Fitting a nanobody to the helical face of a Haladaptatus DUF7344 protein

This site on a DUF7344 domain-containing protein from Haladaptatus mixes nonpolar helical surface with charged side chains, many of them acidic. A binder has to cover the nonpolar parts without stripping water from charges it cannot pair.

Target sequence: MTNSPNVSDDTTAQLDQIFDILAHNHRRHALSYLIARDDGVASITELLECVGESAPDGVTGDTDSESTKNLQLSLTHIHLPKMDAAGIIDYDTRSETAHYHETRRLEQYLALAEKIGVQG

Starting nanobody (VHH): QVQLVESGGGLVQAGGSLRLSCAASGSIDVILLMGWYRQAPGKQREVVATSLLNGSTYYADSVKGRFTISRDNDKNTVDLQMNNLKPEDTADYYCRALELTVDSLTDRYWGQGTQVTVSS

Predicted starting complex, target first:
């Protein structure tokens, strides 16, 4: 007895896209912030503050102006465009905002990653 | 199911301090966000401060520098230290949690609220 509604698109391709998006901690942190927003919307400034505050990549946590600029460049030129191209967000470079599209499978995989990596 | 219980509200004179506390209990998977919202009479509920599982925090502009959110992921608690309170901080304060789950939909929860009254 199978009662499993499937997505209308290629499930394997969607899975690969989601794992690719989640393969970088800055993208996971940005998505965590966006998912947590009531309307799924955040400014680039908010995302920069979120990702920088998390002390990413095991750095000692001192974010000087060069480190912040590098993070801003990677977020705006690599990470947000990549998530936009995958259809996970709408990234509006003119208004400097990102809008997350609710993606159940992404949220489930993020939950699993957090559960395994953050045990109490 | 997650239950949120707030404590710490009360009456305080302007310039004073209060500390709000919220504890999550029940069947918990991953609590991505814990935070505080408030609602003044006749106004819409607004975010005050939030804390993500990864340590990132957000503050509304009106409370930056005066309020401090802190979260204990082991105890599933979130506190809000409110300093230099002003009459405009008078509101019902609500704890909020967002739970990511591996097996089901992301769920959002509210506490019952705790009243903060700041007299001039």
């Amino acid at each position: 007895m199978t009662n499993s509604p499937n997505v209308s698109d290629d499930t394997t391709a969607q899975l690969d896209q989601i794992f690719d998006i989640l393969a970088h901690n800055h993208r996971r942190h940005a998505l965590s912030y966006l998912i947590a927003r009531d309307d799924g919307v955040a400014s680039i400034t908010e995302l920069l503050e979120c990702v920088g505050e998390s002390a990413p990549d095991g750095v000692t946590g001192d974010t000087d102006s060069e480190s912040t600029k590098n993070l801003q460049l990677s977020l705006t030129h690599i990470h947000l465009p990549k998530m936009d191209a995958a259809g996970i967000i709408d990234y509006d470079t003119r208004s400097e905002t990102a809008h997350y599209h609710e993606t159940r499978r992404l949220e489930q995989y993020l939950a699993l990653a957090e559960k395994i990596g953050v045990q109490g | 199911q997650v239950q949120l219980v707030e404590s710490g509200g009360g009456l305080v004179q302007a310039g004073g301090s209060l500390r709000l506390s919220c504890a999550a209990s029940g069947s918990i998977d991953v609590i991505l966000l814990m935070g505080w919202y408030r609602q003044a009479p006749g106004k819409q509920r607004e975010v005050v401060a939030t804390s993500l599982l990864n340590g990132s925090t957000y503050y509304a502009d009106s409370v930056k520098g005066r309020f401090t959110i802190s979260r204990d992921n082991d105890k599933n608690t979130v506190d809000l230290q409110m300093n230099n309170l002003k009459p405009e901080d008078t509101a019902d304060y609500y704890c909020r949690a967002l739970e990511l789950t591996v097996d089901s939909l992301t769920d959002r929860y509210w506490g019952q609220g705790t009243q903060v009254t700041v007299s001039s």

All structures are predicted, and each effect comes from comparing computed interfaces rather than from measurement. Numbering runs sequentially along each chain, not by an antibody scheme. Each trial modifies the current lead, initially the starting nanobody.

Trial 1 combines L53S+S56R in CDR2. Leu53 rests against target Glu114, and Ser56 hydrogen-bonds to target Ser54 and the Cys50 backbone. The predicted effect is strongly negative. No reliable binding pose emerges, perhaps because arginine is too bulky for the serine's place.

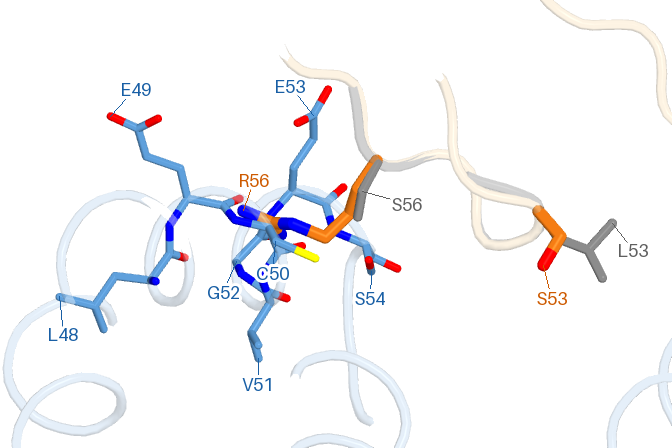
S56R+L53S laid onto the lead's pose near target Cys50, Glu53 and Ser54, with old side chains gray, new ones orange and target residues blue. These views use one predicted model apiece and draw its polar contacts as dashes; only those that persist from model to model count as bonds in the text.

Trial 2 changes the same two contact residues through L53I+S56P. This is predicted to be severely damaging. The nanobody cannot be placed with confidence; proline may distort the loop, or position 53 may need leucine's shape.

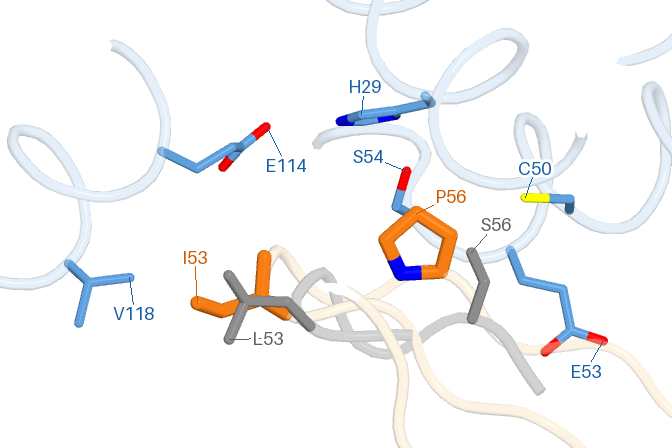
S56P+L53I with target Cys50, Ser54 and Glu114.

Trial 3 is V30D+T57R+T101I+T106R. Val30 lies against target Ala111, Glu114 and Lys115, Thr57 and Thr106 hydrogen-bond to target Glu53 and Glu107 respectively, and Thr101 only grazes the surface. The prediction is sharply negative, with no dependable pose. Aspartate beside target Glu114 is one plausible cause among the four.

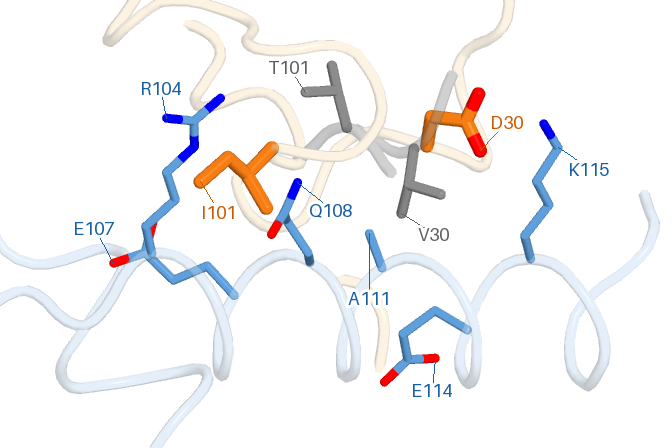
V30D+T101I laid onto the lead's pose near target Gln108, Ala111 and Glu114.

In trial 4, T57N+L100G replaces the threonine bonded to target Glu53 and the CDR3 leucine covering target Leu110 and Ala111. Heavy damage is predicted, and the pose becomes uncertain. Glycine would leave that nonpolar patch uncovered and could loosen the loop.

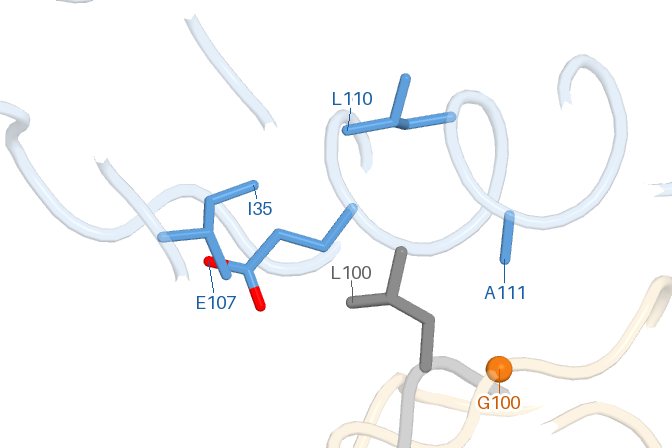
L100G with target Ile35, Leu110 and Ala111.

Trial 5 makes D29E+L52Y+N54P+L105I. Asp29 forms a salt bridge with target Lys115, Leu52 meets target Tyr33, Asn54 hydrogen-bonds to target Ser54, and Leu105 leans on target Arg104. The predicted effect is very negative. Without a credible complex, contacts cannot show which substitution matters.

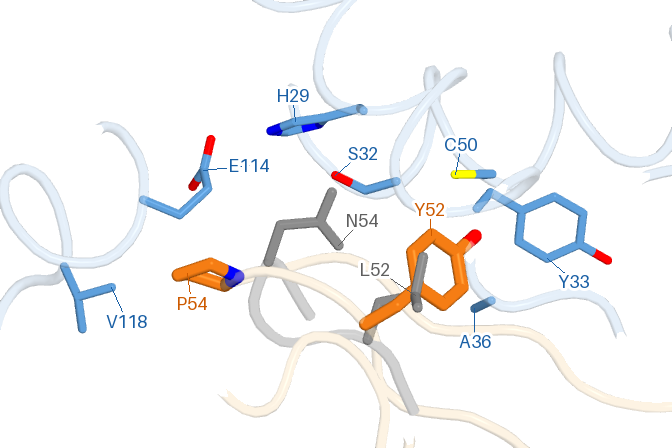
L52Y+N54P with target His29, Tyr33 and Glu114.

Trial 6, L52E+D103E, alters the leucine on target Tyr33 and an aspartate that brushes target Arg104 and Gln108. The pair is predicted to be highly damaging and yields no trustworthy pose. Putting a charge into a nonpolar contact seems a likelier cause than lengthening a peripheral acid.

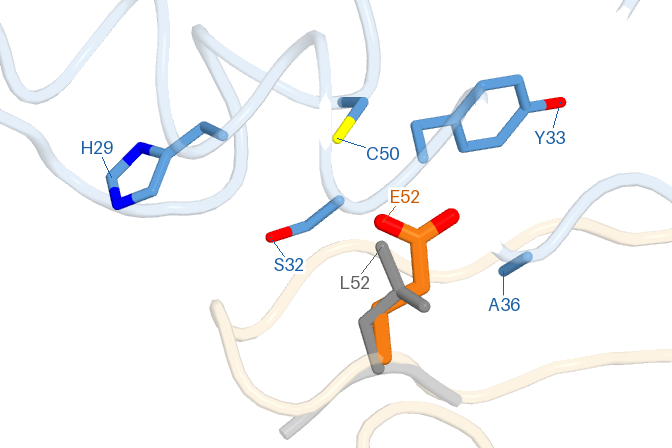
L52E laid onto the lead's pose near target His29, Ser32 and Tyr33.

Trial 7 introduces L33V+L98V+D103T. Leu33 sits on target Ala36 and Leu98 on target Ile35, while Asp103 is marginal. A large negative effect is predicted. Val33 keeps its contact, but Val98 hardly reaches the target. Although binder Tyr58 gains packing, Val30 leaves target Ala111 and Tyr37 loses its hydrogen bond to target Asp38, suggesting a less favorable seating.

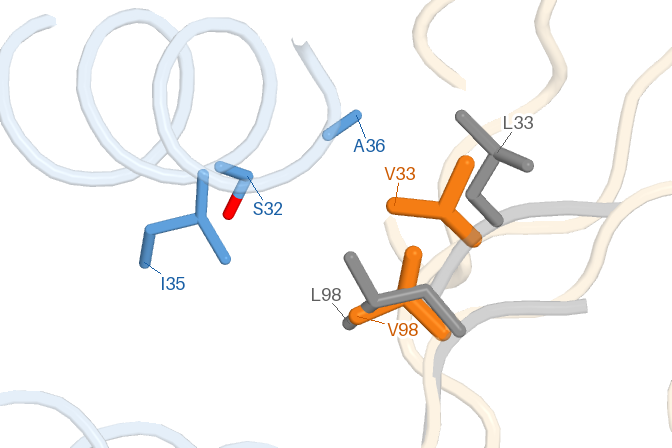
L98V+L33V with target Ser32, Ile35 and Ala36.

Trial 8 takes just D29E+L105I from trial 5, changing the partners of target Lys115 and Arg104. The predicted damage is severe, with no convincing pose. Both substitutions preserve chemical class, so side-chain length or branching probably matters at one or both positions.

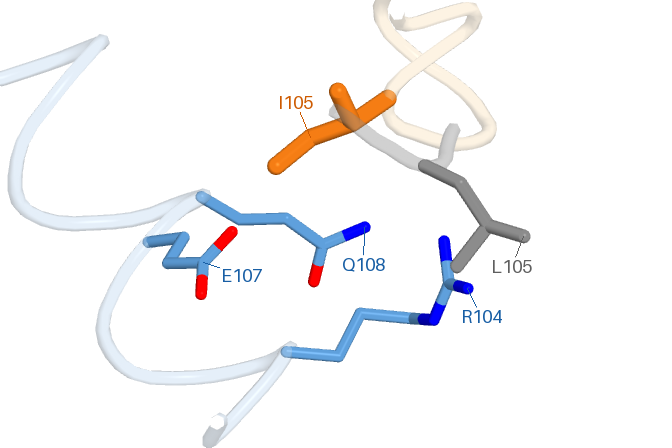
L105I with target Arg104, Glu107 and Gln108.

Trial 9 is Y58S+L100M+L105A. Tyr58 skims target Tyr33, Arg37 and Glu46, Leu100 covers target Leu110 and Ala111, and Leu105 meets target Arg104. Here the predicted effect is negative. Met100 retains both partners, but Ser58 and Ala105 make no lasting contact, and binder Val30 and Val102 come off target Ala111. Thinner packing is the likely cost.

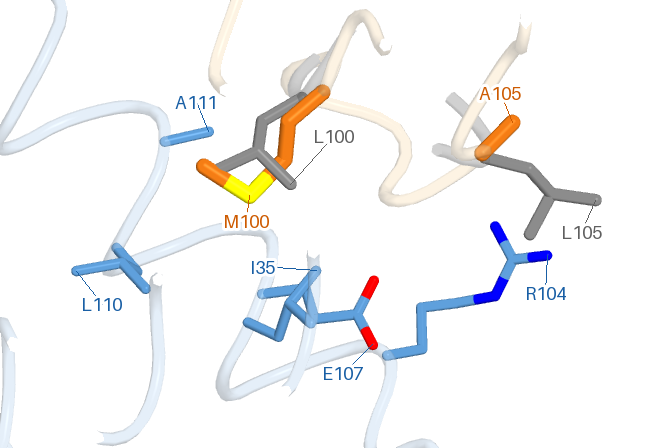
L100M+L105A with target Arg104, Leu110 and Ala111.

Trial 10 applies V30T+L33G+Y58F to the valine by target Ala111, the leucine on target Ala36 and the lightly engaged tyrosine. It is predicted to be very damaging. No reliable pose remains, possibly because CDR1 gives up nonpolar surface at two contact positions.

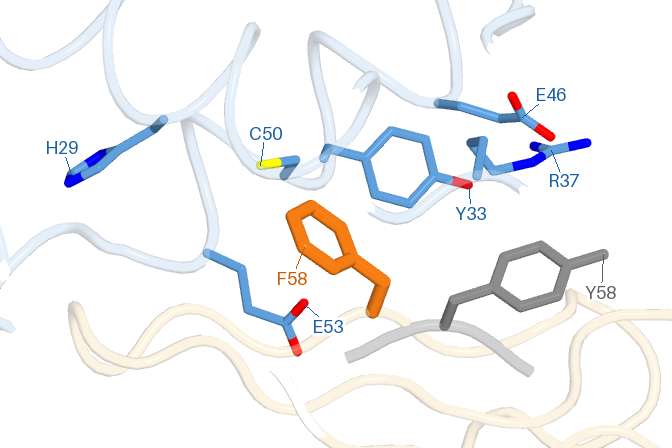
Y58F with target Tyr33, Arg37 and Glu46.

Trial 11, L33P+T57A, changes the residues touching target Ala36 and Glu53. The prediction comes out strongly negative, leaving the placement unresolved. Proline could disturb the backbone at the end of CDR1, and alanine lacks threonine's hydrogen-bonding hydroxyl.

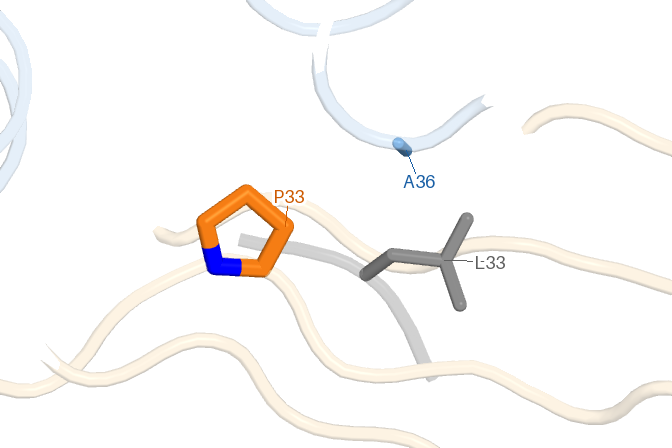
L33P with target Ala36.

Trial 12 brings L32V+L53N+L100K+T106E. Leu32 contacts target Ser32 and Ile35, Leu53 target Glu114, Leu100 target Leu110 and Ala111, and Thr106 target Glu107. Severe damage is predicted, and no pose is dependable. Lysine on a nonpolar patch and glutamate facing another glutamate are both reasonable suspects.

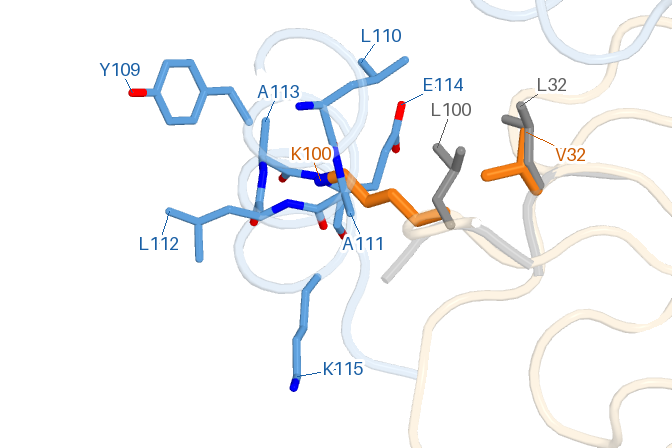
L100K+L32V laid onto the lead's pose near target Leu110, Ala111 and Glu114.

In trial 13, D29E+S104R+R108S replaces the aspartate paired with target Lys115, a serine at the fringe, and the arginine bonded to the backbone of target Ile35. The predicted effect is deeply negative, without a credible pose. Losing that backbone bond may contribute, as may altering the salt bridge.

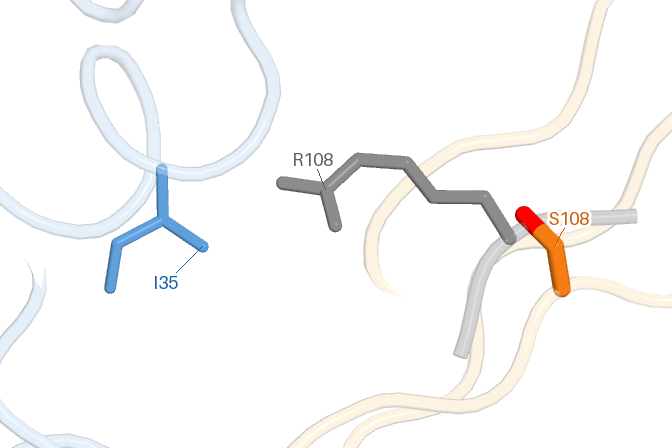
R108S with target Ile35.

Trial 14 makes N54R+S56G. Both old residues hydrogen-bond to target Ser54, and Ser56 also to the target's Cys50 backbone. The pair is predicted to be advantageous and becomes the current lead. Arg54 lies along target Glu114, forming a salt bridge and a hydrogen bond to its backbone, while Gly56 makes only faint contact. The new charge pair probably outweighs the lost bonds, though glycine may also ease the turn.

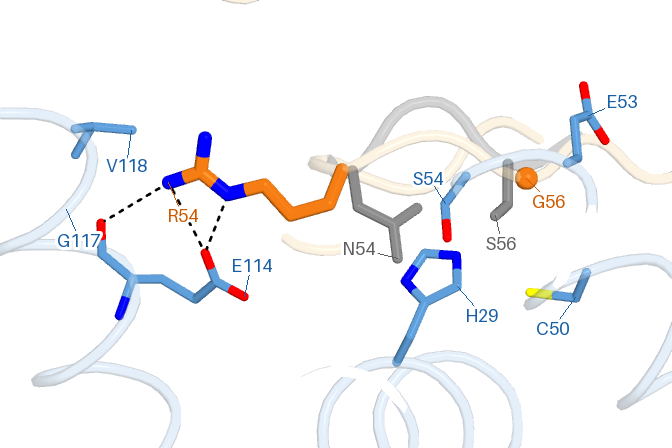
N54R+S56G with target Cys50, Ser54 and Glu114.

Trial 15 adds Y58F+L100V to that lead, where Tyr58 grazes target Tyr33 and Arg37, and Leu100 spans target Leu110 and Ala111. The predicted effect is strongly negative. Val100 reaches only the alanine, and the pose shifts. Phe58 gains packing, but binder Leu32 leaves target Ile35 and Leu52 leaves target Tyr33. The shorter valine may fail to hold the original seating.

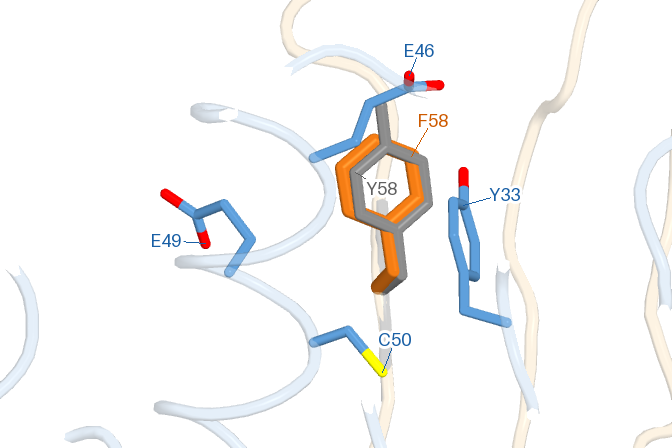
Y58F with target Tyr33, Glu46, Glu49 and Cys50, the earlier binder laid onto the new pose.

Trial 16 is Y58F+T101S+S104R+T106K. The first three old residues touch the target only lightly, while Thr106 hydrogen-bonds to target Glu107. The predicted effect is positive, and all four carry forward. Lys106 forms salt bridges with target Glu102 and Glu107, while the other three make little or no contact. Binder Arg108 also gains bonds to the target's Ala36 and Arg37 backbone and a salt bridge with Asp38. Better charge pairing is the likely benefit, although no substitution is isolated.

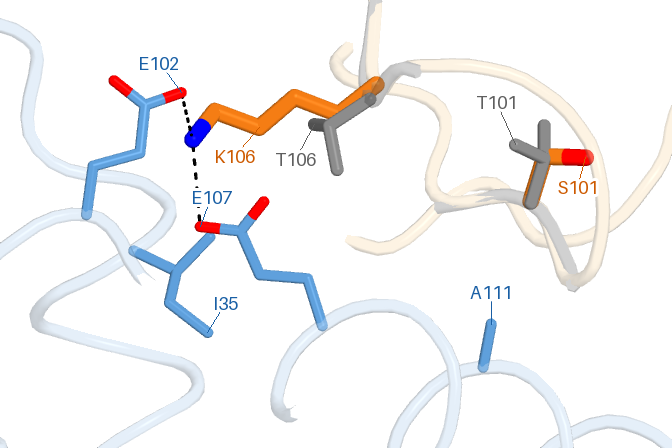
T106K+T101S with target Ile35, Glu102, Glu107 and Ala111.

Trial 17, L33V+L98T+L105P, replaces leucines on target Ala36, on Ile35 and Ala36, and on Arg104, respectively. Predicted to be advantageous, it becomes the current lead. Val33 meets target Ser32 and Ala36, Thr98 keeps the alanine contact, and Pro105 scarcely touches. Binder Leu32, Thr50 and Leu52 gain packing on target Leu110, Tyr33 and His29, respectively, though Thr57 loses a backbone bond. Smaller residues may permit a closer fit, but similar trimming is predicted to be very damaging in trial 7, so context appears to matter.

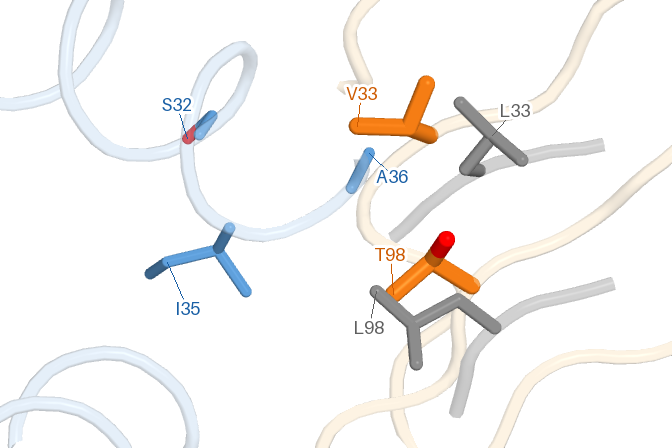
L98T+L33V with target Ser32, Ile35 and Ala36.

Trial 18 makes T50F+T98Y+P105A, where Thr50 contacts target Tyr33, Thr98 contacts target Ala36 and Pro105 brushes target Arg104. The predicted damage is large. Phe50 reaches target Tyr33, Ala36 and Arg37, and Tyr98 target Ile35, but binder Leu32 loses target Leu110, while Phe58 and Tyr59 lose target Glu49. The added rings may prop the surfaces apart.

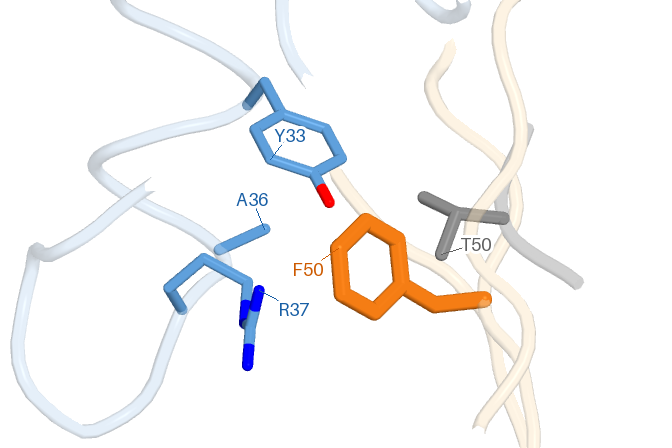
T50F with target Tyr33, Ala36 and Arg37.

The best design is that of trial 17, carrying L33V+N54R+S56G+Y58F+L98T+T101S+S104R+L105P+T106K. Its interface is confidently modelled, and the predicted effect relative to the start is strongly positive.

Final sequence: QVQLVESGGGLVQAGGSLRLSCAASGSIDVILVMGWYRQAPGKQREVVATSLLRGGTFYADSVKGRFTISRDNDKNTVDLQMNNLKPEDTADYYCRATELSVDRPKDRYWGQGTQVTVSS

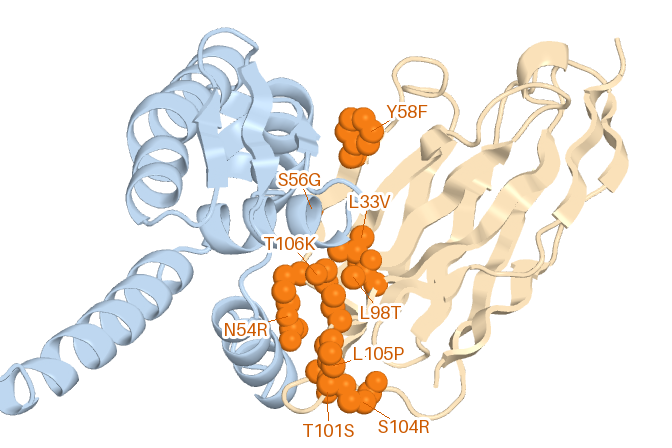
The final complex, with the target pale blue, the binder pale orange and side chains that differ from the start as orange spheres.

For this target, the predictions favor a largely aliphatic center. Binder Leu32, Val33 and Leu52 cover the target helix from His29 to Ala36, while Val30, Leu53, Leu100 and Val102 cover the target stretch from Leu110 to Lys115. Compact threonines suit binder positions 50 and 98, and Phe58 ends up against target Tyr33, Glu46 and Glu49.

Around that center, they favor matched charges: binder Arg54 with target Glu114, Lys64 with Glu49, Lys106 with Glu102 and Glu107, Arg96 and Arg108 with Asp38, and Asp29 with Lys115.

They disfavor designs with charges at binder positions 30, 52 or 100, rings at 50 and 98 together, glycine or proline at 33, glutamate at 29, or any of the tested replacements for Leu53, Thr57 and Leu100. Because every trial changes several residues, these preferences are inferred from combinations.